# Minibinder variants against an anti-sigma regulatory factor

The target was the anti-sigma regulatory factor (Ser/Thr protein kinase) of Halopolyspora algeriensis.

Target sequence: MEEGASSSRRRSMSLSVCDPVEELSLVRTVSRTWLRGYSDSTVLDALLVLDNLFTDAIRSGRTPRHVWLGFNSEGRLELEIIATQPSRQIASLGPLLISGGLGRLMLEDLTHSWGVESDEHQQRMWAVLEMTSWSLGQ

Starting minibinder: MQLFEVLSKEERGDSLTAHVRFLLTEEDRPYADELAVYVSDFLADFFDVDEVTIWVRGGYLYFILRR

A model of the two together, with the target as the first chain:
Amino acid sequence: MEEGASSSRRRSMSLSVCDPVEELSLVRTVSRTWLRGYSDSTVLDALLVLDNLFTDAIRSGRTPRHVWLGFNSEGRLELEIIATQPSRQIASLGPLLISGGLGRLMLEDLTHSWGVESDEHQQRMWAVLEMTSWSLGQ
Amino acid sequence: MQLFEVLSKEERGDSLTAHVRFLLTEEDRPYADELAVYVSDFLADFFDVDEVTIWVRGGYLYFILRR
Repeated sequence: MEEGASSSRRRSMSLSVCDPVEELSLVRTVSRTWLRGYSDSTVLDALLVLDNLFTDAIRSGRTPRHVWLGFNSEGRLELEIIATQPSRQIASLGPLLISGGLGRLMLEDLTHSWGVESDEHQQRMWAVLEMTSWSLGQ
Repeated sequence: MQLFEVLSKEERGDSLTAHVRFLLTEEDRPYADELAVYVSDFLADFFDVDEVTIWVRGGYLYFILRR
């Protein structure tokens, strides 16, 4: 039995985040590299979703600690951010909508589905996207 | 739906020129100036460029990205 010979041998990628504000650029770069082989347009859309979930956590007073990307059994990209709750305030259960629709409309327009799940310690934000492969003649 | 479309990308040695457009939905159009700044920075990081030219036409933000 032989495995596929794609440029990526991993089914998923995870990244631990220590200083979210300083490390967003690194999160983008690592994620872009892991998504090699997909069209730039679809990668840009995926990274836009990731960027908005990550920054929504920060703006809402949470601390992103873990970023995960992986492909599900249907071949769709799953993005996940886990962030710790502020010690006293659990006020928001979803991504922060930027005035004028920037955050939420992007999620609804770009993703197959998305959601937020919270408990007293952490919040999990996730999204599922269709990805377009880049042909060898790129 | 797709918001980014890479219209062309040309690399020659150390130089790069990319043309990209970003769809402005009807709900986003009043915020085009704010989006232009954000999207410009996002694209500059993605393509690792230091020169970005922006204009609006026909419901899109258009970008030329150069290194």

All structures and binding outcomes here are computed predictions, and none comes from an assay.

## Mutant 1: His19Asp and Glu27His

With His19Asp and Glu27His, predicted binding was improved, and both replacements were carried forward. Binder position 19, on the second strand, made no steady target contact in either form. In a binder loop, His27 lay against target Leu105 just as Glu27 had. The contacts did not explain the gain or reveal which replacement produced it.

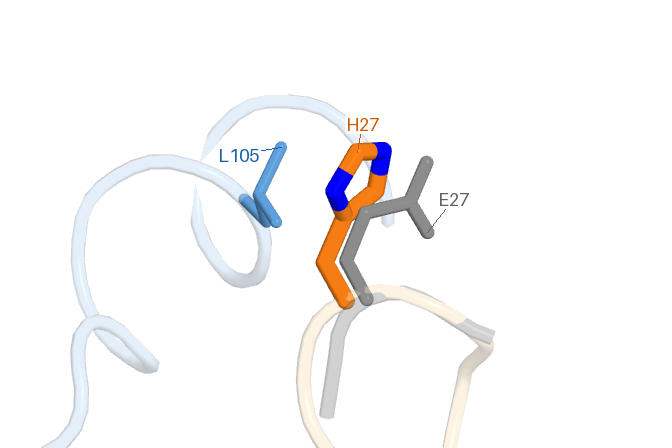
Glu27His beside target Leu105, with the old side chain in gray, the new one in orange and target residues in blue. Each close-up shows one of several predicted models, with close polar atoms joined by dashes; the discussion ignores those that don't recur across predictions.

## Mutant 2: Arg57Glu

Arg57Glu was predicted to be beneficial and joined the best design so far. Neither side chain at this position on the binder's third strand held a contact with the target, and elsewhere binder Asp45 lost its salt bridge to target Arg28. The charge reversal may have acted through the fold or long-range electrostatics, but no contact accounted for the gain.

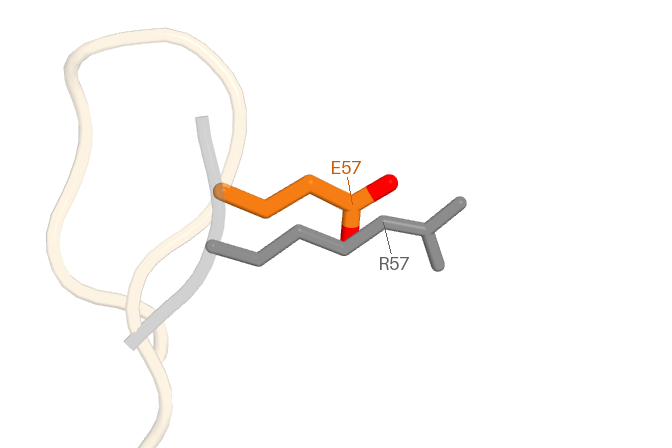
Arg57Glu, with no target residue near enough to be drawn.

## Mutant 3: His27Glu and Asp28Leu

The modelled interface improved greatly with His27Glu and Asp28Leu, and both were kept. In the binder loop, Asp28 had only grazed target Leu102, whereas Leu28 packed against target Met106. The restored Glu27 still rested on target Leu105, though near the like charge of target Asp109. Binder Leu3 and Tyr31 gained packing on target Asp109 and Leu105, respectively, and binder Glu34 formed a hydrogen bond to the backbone of target Ser99.

Exchanging a carboxylate for a hydrophobic side chain beside a nonpolar patch seemed the likeliest cause, although Asp28Leu was not tested alone.

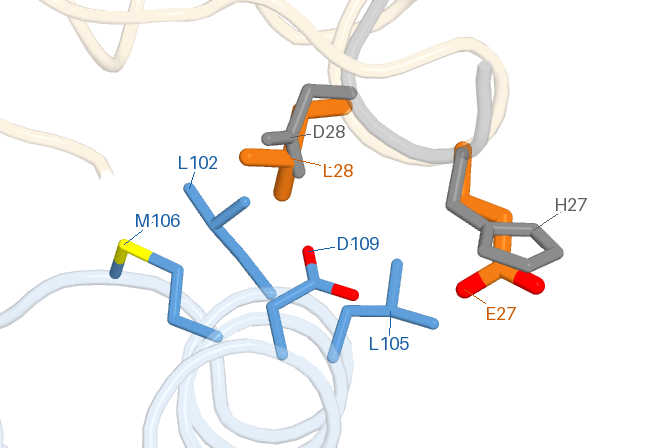
Asp28Leu and His27Glu with target Leu102, Leu105, Met106 and Asp109.

## Mutant 4: Leu3Ile and Phe42Arg

The mutant carrying Leu3Ile and Phe42Arg was predicted to bind more weakly and was set aside. On the binder's helix, Phe42 had packed against target Arg28, Leu44, Leu47, Leu48 and Asp51. Arg42 traded that packing for a salt bridge to Asp51 and put a positive charge near Arg28, while binder Tyr38 lost its hydrogen bond to Asp51. The ion pair probably could not repay the lost hydrophobic contact. Binder Ile3 also no longer reached target Met106 and may have contributed.

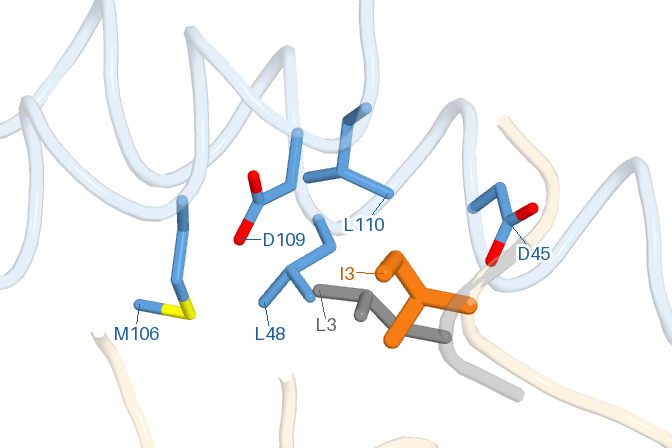
Leu3Ile with target Asp45, Leu48, Met106, Asp109 and Leu110.

## Mutant 5: Phe4Met

Phe4Met left predicted binding unchanged and was not adopted. On the binder's first strand, methionine reproduced the packing on target Leu44, Asp45 and Leu48, along with the backbone hydrogen bond to Asp45. An aromatic ring appeared unnecessary here.

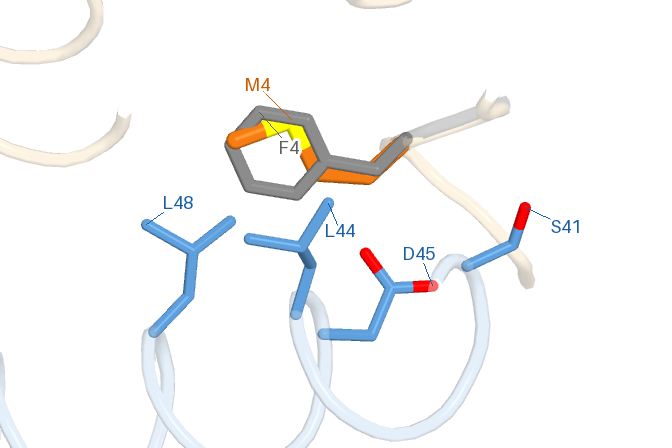
Phe4Met with target Ser41, Leu44, Asp45 and Leu48.

## Mutant 6: Leu23His and Val56Glu

Together, Leu23His and Val56Glu were predicted to be neutral, so the best design so far stood. These positions on the binder's second and third strands had no lasting contact with the target before or after, which plausibly explained why polar side chains made little difference.

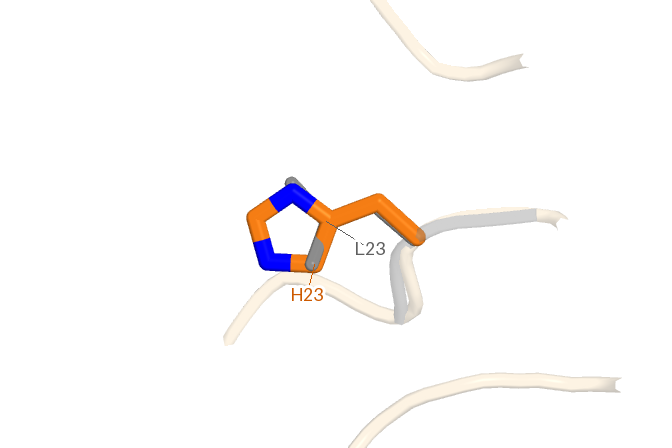
Leu23His, with no target residue close enough to appear.

## Mutant 7: Gln2Arg and Leu28Met

Predicted binding was unchanged by Gln2Arg and Leu28Met, and neither was kept. Near the binder's N-terminus, Gln2 had only brushed the target, while Arg2 formed a hydrogen bond to target Thr42. Binder Met28 preserved the packing on target Met106, consistent with that patch accepting more than one hydrophobic side chain. Binder Leu3 and Thr25 lost contacts with target Asp109, but binder Glu27 also escaped its like charge, so small effects may have cancelled.

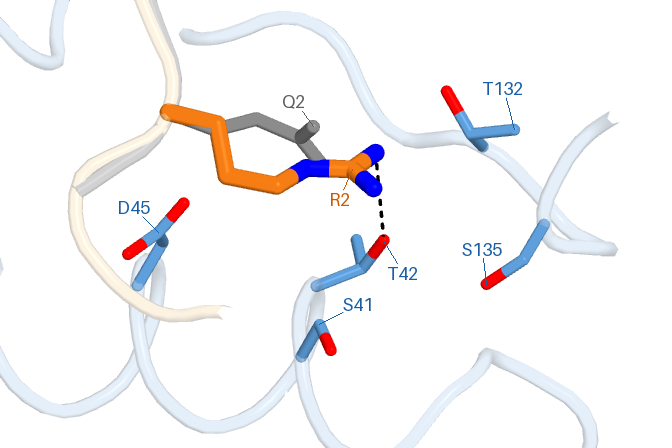
Gln2Arg with target Ser41, Thr42, Asp45, Thr132 and Ser135.

## Mutant 8: Tyr38Gln

With Tyr38Gln, the modelled interface deteriorated, and the tyrosine was retained. From the binder's helix, Tyr38 had packed on target Leu48, Asp51 and Ile98 and formed a hydrogen bond to Asp51. Gln38 made only glancing contact with target Leu48, Leu102 and Met106, and binder Glu34 lost its bond to target Ser99. This single replacement suggested that a smaller, polar side chain could not fill the largely hydrophobic space occupied by the ring.

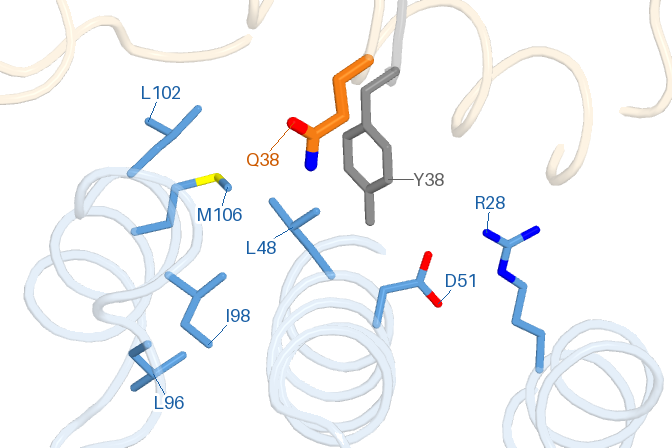
Tyr38Gln with target residues including Leu48, Asp51, Ile98, Leu102 and Met106.

## Mutant 9: Val6Gln

Val6Gln was predicted to be neutral and was not carried forward. On the binder's first strand, Gln6 kept the packing on target Asp40 and the backbone hydrogen bond to target Ser41, and added a hydrogen bond to Asp40. Binder Gln2 gained one to target Thr42. Such polar bonds may bring little when they merely replace bonds to water.

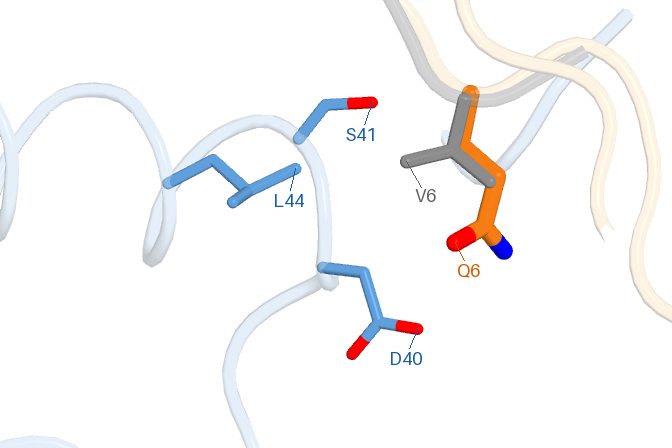
Val6Gln with target Asp40, Ser41 and Leu44.

## Mutant 10: Leu35Phe and Phe46Leu

Leu35Phe with Phe46Leu reduced predicted binding, and the pair was dropped. On the binder's helix, Phe35 touched target Leu102 and Met106 as Leu35 had. Phe46 had spanned target Arg32, Asp40, Val43, Leu44 and Leu47, whereas Leu46 packed only on target Arg28 and Leu47, keeping its backbone bond to Arg32. Binder Leu28 and Phe42 lost contact with target Met106 and Leu44, respectively. Poorer filling at position 46, extra bulk at position 35, or both could have been responsible.

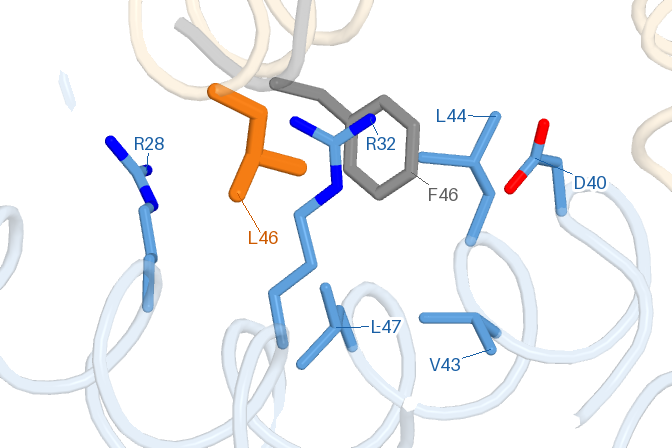
Phe46Leu with target Arg28, Arg32, Asp40, Val43, Leu44 and Leu47.

## Mutant 11: Glu34Ala and Leu35Trp

After Glu34Ala and Leu35Trp, the binder was predicted to bind much more weakly, and neither replacement was kept. Binder Ala34 lacked the glutamate's hydrogen bond to target Ser99 and its packing on target Leu102. Next to it on the helix, Trp35 stayed on Leu102 but touched target Leu48 instead of Met106. Binder Leu3 and Thr25 also lost contact with target Asp109. The large indole may have displaced the binder, although its effect could not be separated from the loss of Glu34.

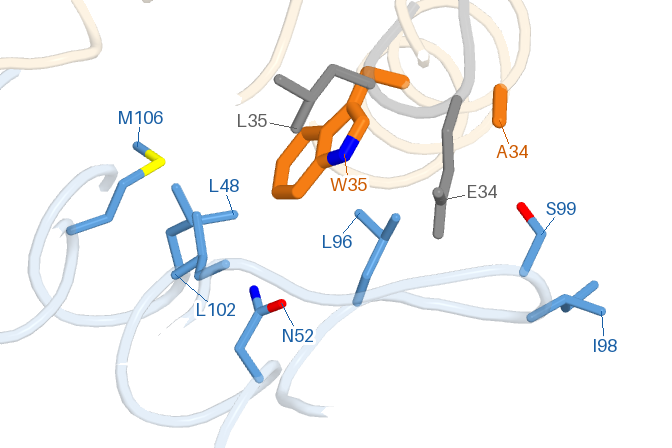
Leu35Trp and Glu34Ala with target residues including Leu48, Ser99, Leu102 and Met106.

## Mutant 12: Gln2Arg and Phe42Leu

Gln2Arg and Phe42Leu made no appreciable difference to predicted binding, and the best design so far remained in place. Binder Arg2 this time bonded to target Thr132. Binder Leu42 still packed on target Arg28, Leu44 and Leu48, though no longer on Leu47 or Asp51, suggesting that a smaller hydrophobic residue could serve.

Binder Asp41 gained a salt bridge to target Arg28, and binder Tyr38 took over from Leu28 against target Met106. The hydrogen bonds from binder Glu34 and Tyr38 disappeared without a net cost, so neither appeared indispensable.

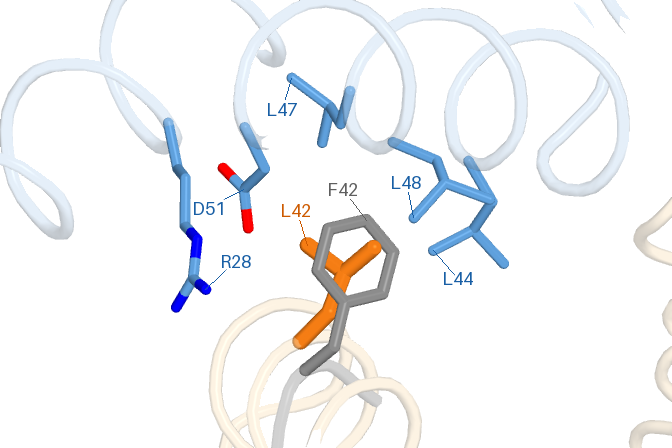
Phe42Leu with target Arg28, Leu44, Leu47, Leu48 and Asp51.

## Mutant 13: Phe4Tyr and Phe47Asn

The combination of Phe4Tyr and Phe47Asn was predicted to be strongly deleterious and was discarded. No reliable bound arrangement emerged, so new contacts could not be assessed. Binder Phe4 on the first strand and Phe47 on the helix had both packed against target Leu44. Each replacement brought a polar group toward that hydrophobic side chain, and either could have disrupted the interface or the binder's own packing.

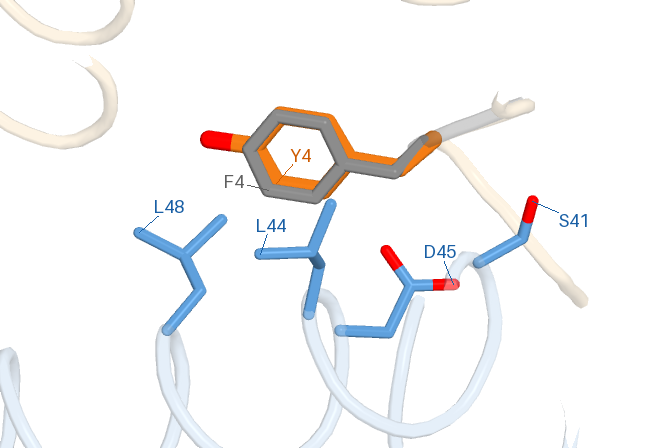
Phe4Tyr with target Ser41, Leu44, Asp45 and Leu48.

## Mutant 14: Glu5Phe and Phe46Met

With Glu5Phe and Phe46Met, the modelled interface held level, and neither was adopted. Binder strand position 5 only skimmed target Ser41 in both forms. Binder Met46 packed on target Arg28 and Leu44 and kept the backbone bond to target Arg32, while binder Phe42 lost contact with Leu44. Unlike leucine in mutant 10, the flexible methionine still reached Leu44, which may have mattered, though the accompanying replacements differed.

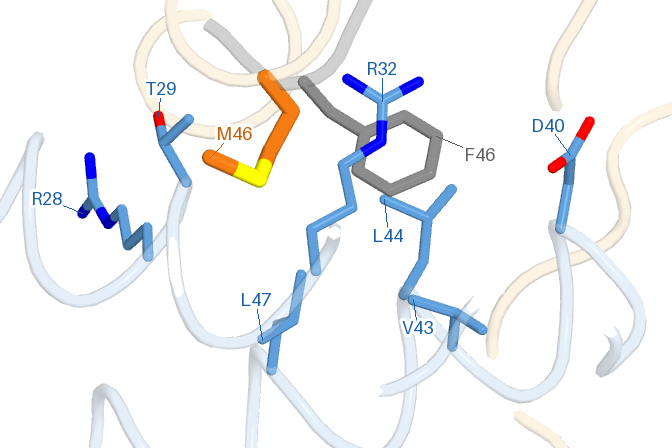
Phe46Met with target residues including Arg28, Arg32, Val43, Leu44 and Leu47.

## Mutant 15: Phe4Ile

Predicted binding stayed about the same with Phe4Ile, so Phe4 remained. Binder Ile4 gave up packing on target Asp45 but kept the backbone hydrogen bond to it, and still lay against target Leu44 and Leu48. As with methionine, covering these leucines seemed more important than exact side-chain shape.

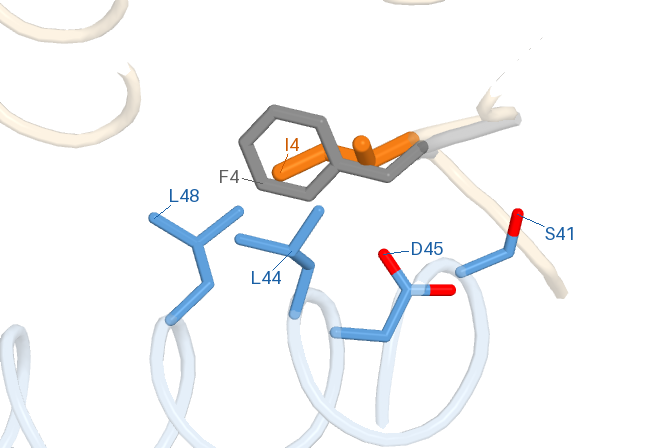
Phe4Ile with target Ser41, Leu44, Asp45 and Leu48.

## Mutant 16: Glu27Arg and Tyr31Phe

Glu27Arg and Tyr31Phe were jointly predicted to be neutral and were not kept. In the binder loop, Arg27 stayed on target Leu105 and turned the like-charge approach to target Asp109 into a salt bridge. Binder Phe31 packed on target Leu102 and Leu105 as the tyrosine had. Against Asp109, binder Thr25 gained packing and Met1 lost it. The lack of a net gain suggested that charge pairing here counted for little.

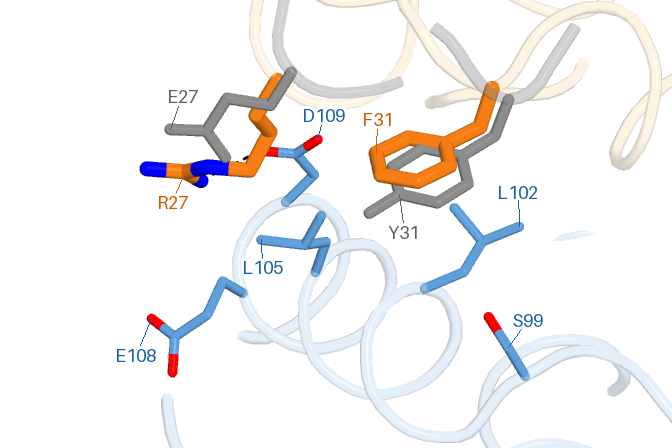
Glu27Arg and Tyr31Phe with target Ser99, Leu102, Leu105, Glu108 and Asp109.

## Mutant 17: Tyr38Pro and Phe42Ala

Tyr38Pro and Phe42Ala sharply reduced predicted binding and were rejected. The binder could not be placed on the target with confidence. The original rings, a helical turn apart, had both covered target Leu48 and Asp51. Removing them probably emptied the middle of the interface, and proline may also have distorted the binder's helix.

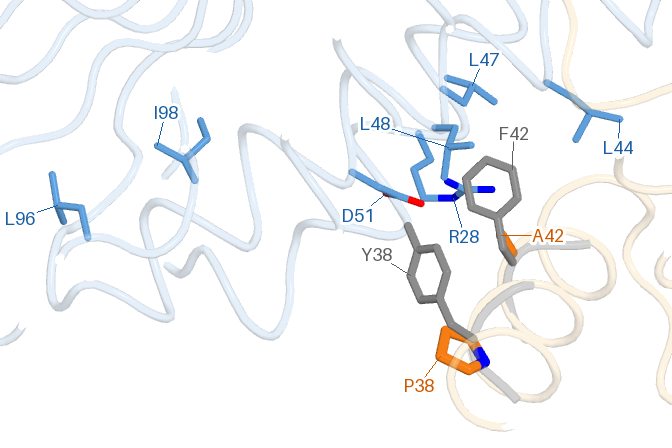
Phe42Ala and Tyr38Pro with target residues including Leu44, Leu47, Leu48, Asp51 and Ile98.

## Mutant 18: Phe22Asp and Phe46Tyr

The modelled interface deteriorated severely with Phe22Asp and Phe46Tyr, and both were dropped. The position of the binder became uncertain. Phe22, on its second strand, had packed against target Leu48, where a carboxylate would be costly to bury. At binder position 46, the added hydroxyl might have crowded the site by target Val43 and Leu47. Their separate effects remained unknown.

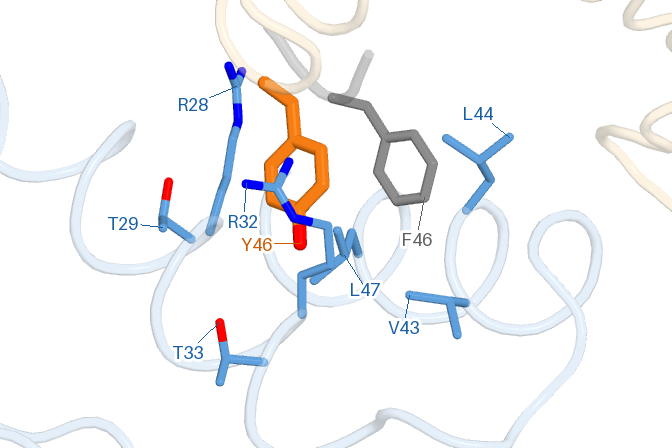
Phe46Tyr, with the variant laid onto the earlier design's pose, beside target residues including Arg32, Val43, Leu44 and Leu47.

## Mutant 19: Leu3Glu and Phe4Leu

With Leu3Glu and Phe4Leu, the design was predicted to bind far more weakly, and neither was retained. No dependable complex was obtained. Binder Leu3 had packed on target Met106, Asp109 and Leu110, with its backbone bonded to target Asp45, so glutamate would put a negative charge among hydrophobic and acidic residues. Because position 4 had tolerated methionine and isoleucine, Leu3Glu was the likelier cause, though it was not isolated.

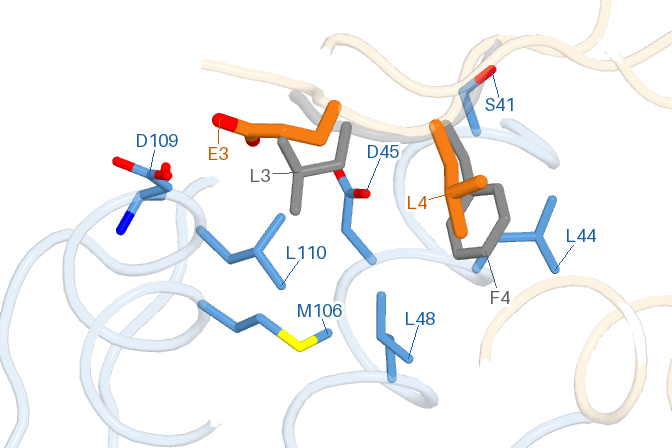
Leu3Glu and Phe4Leu with target residues including Leu44, Asp45, Leu48, Met106, Asp109 and Leu110.

## The final design

The best design overall was mutant 3, which differed from the start by His19Asp, Asp28Leu and Arg57Glu. Its predicted binding was greatly improved, and its interface was modelled with confidence.

Final sequence: MQLFEVLSKEERGDSLTADVRFLLTEELRPYADELAVYVSDFLADFFDVDEVTIWVEGGYLYFILRR

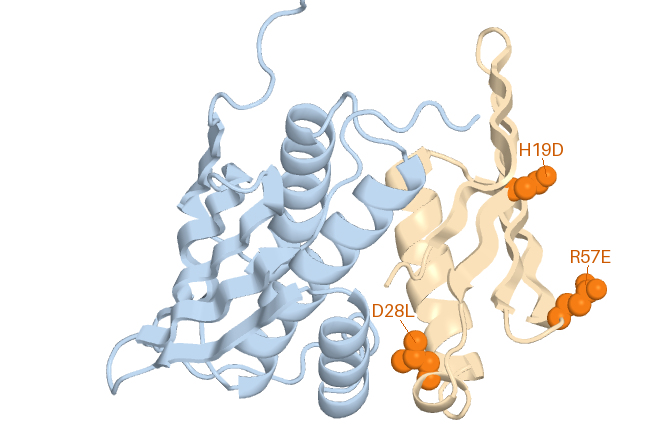
The final complex, with the target in pale blue, the binder in pale orange and the side chains that differ from the start as orange spheres.

## What this target wants from a binder

The predictions favored hydrophobic cover of two helical patches on the target. The first, around Leu44, Leu47 and Leu48, was met by binder Phe4, Phe22, Tyr38, Phe42, Leu43, Phe46 and Phe47. Tyrosine was preferred to glutamine at position 38. Other positions allowed some nonpolar latitude: methionine or isoleucine at 4 and, in paired replacements, leucine at 42 or methionine at 46.

The second patch, target Leu102, Leu105, Met106 and Leu110, was met by binder Leu3, Leu28, Tyr31 and Leu35. Here the predictions favored leucine at 3 and 35, leucine or methionine at 28, and an aromatic ring at 31. Backbone hydrogen bonds from binder positions 3, 4 and 6 to target Asp45 and Ser41 completed the arrangement, while extra side-chain hydrogen bonds and salt bridges brought no net predicted gain.

Mostly on the evidence of paired replacements, the predictions disfavored charged or polar residues at binder positions 3, 22, 42 and 47, bulkier rings at 35, and stripping the large side chains from 38 and 42. Above all, they favored keeping both patches covered with well-fitting hydrophobic side chains.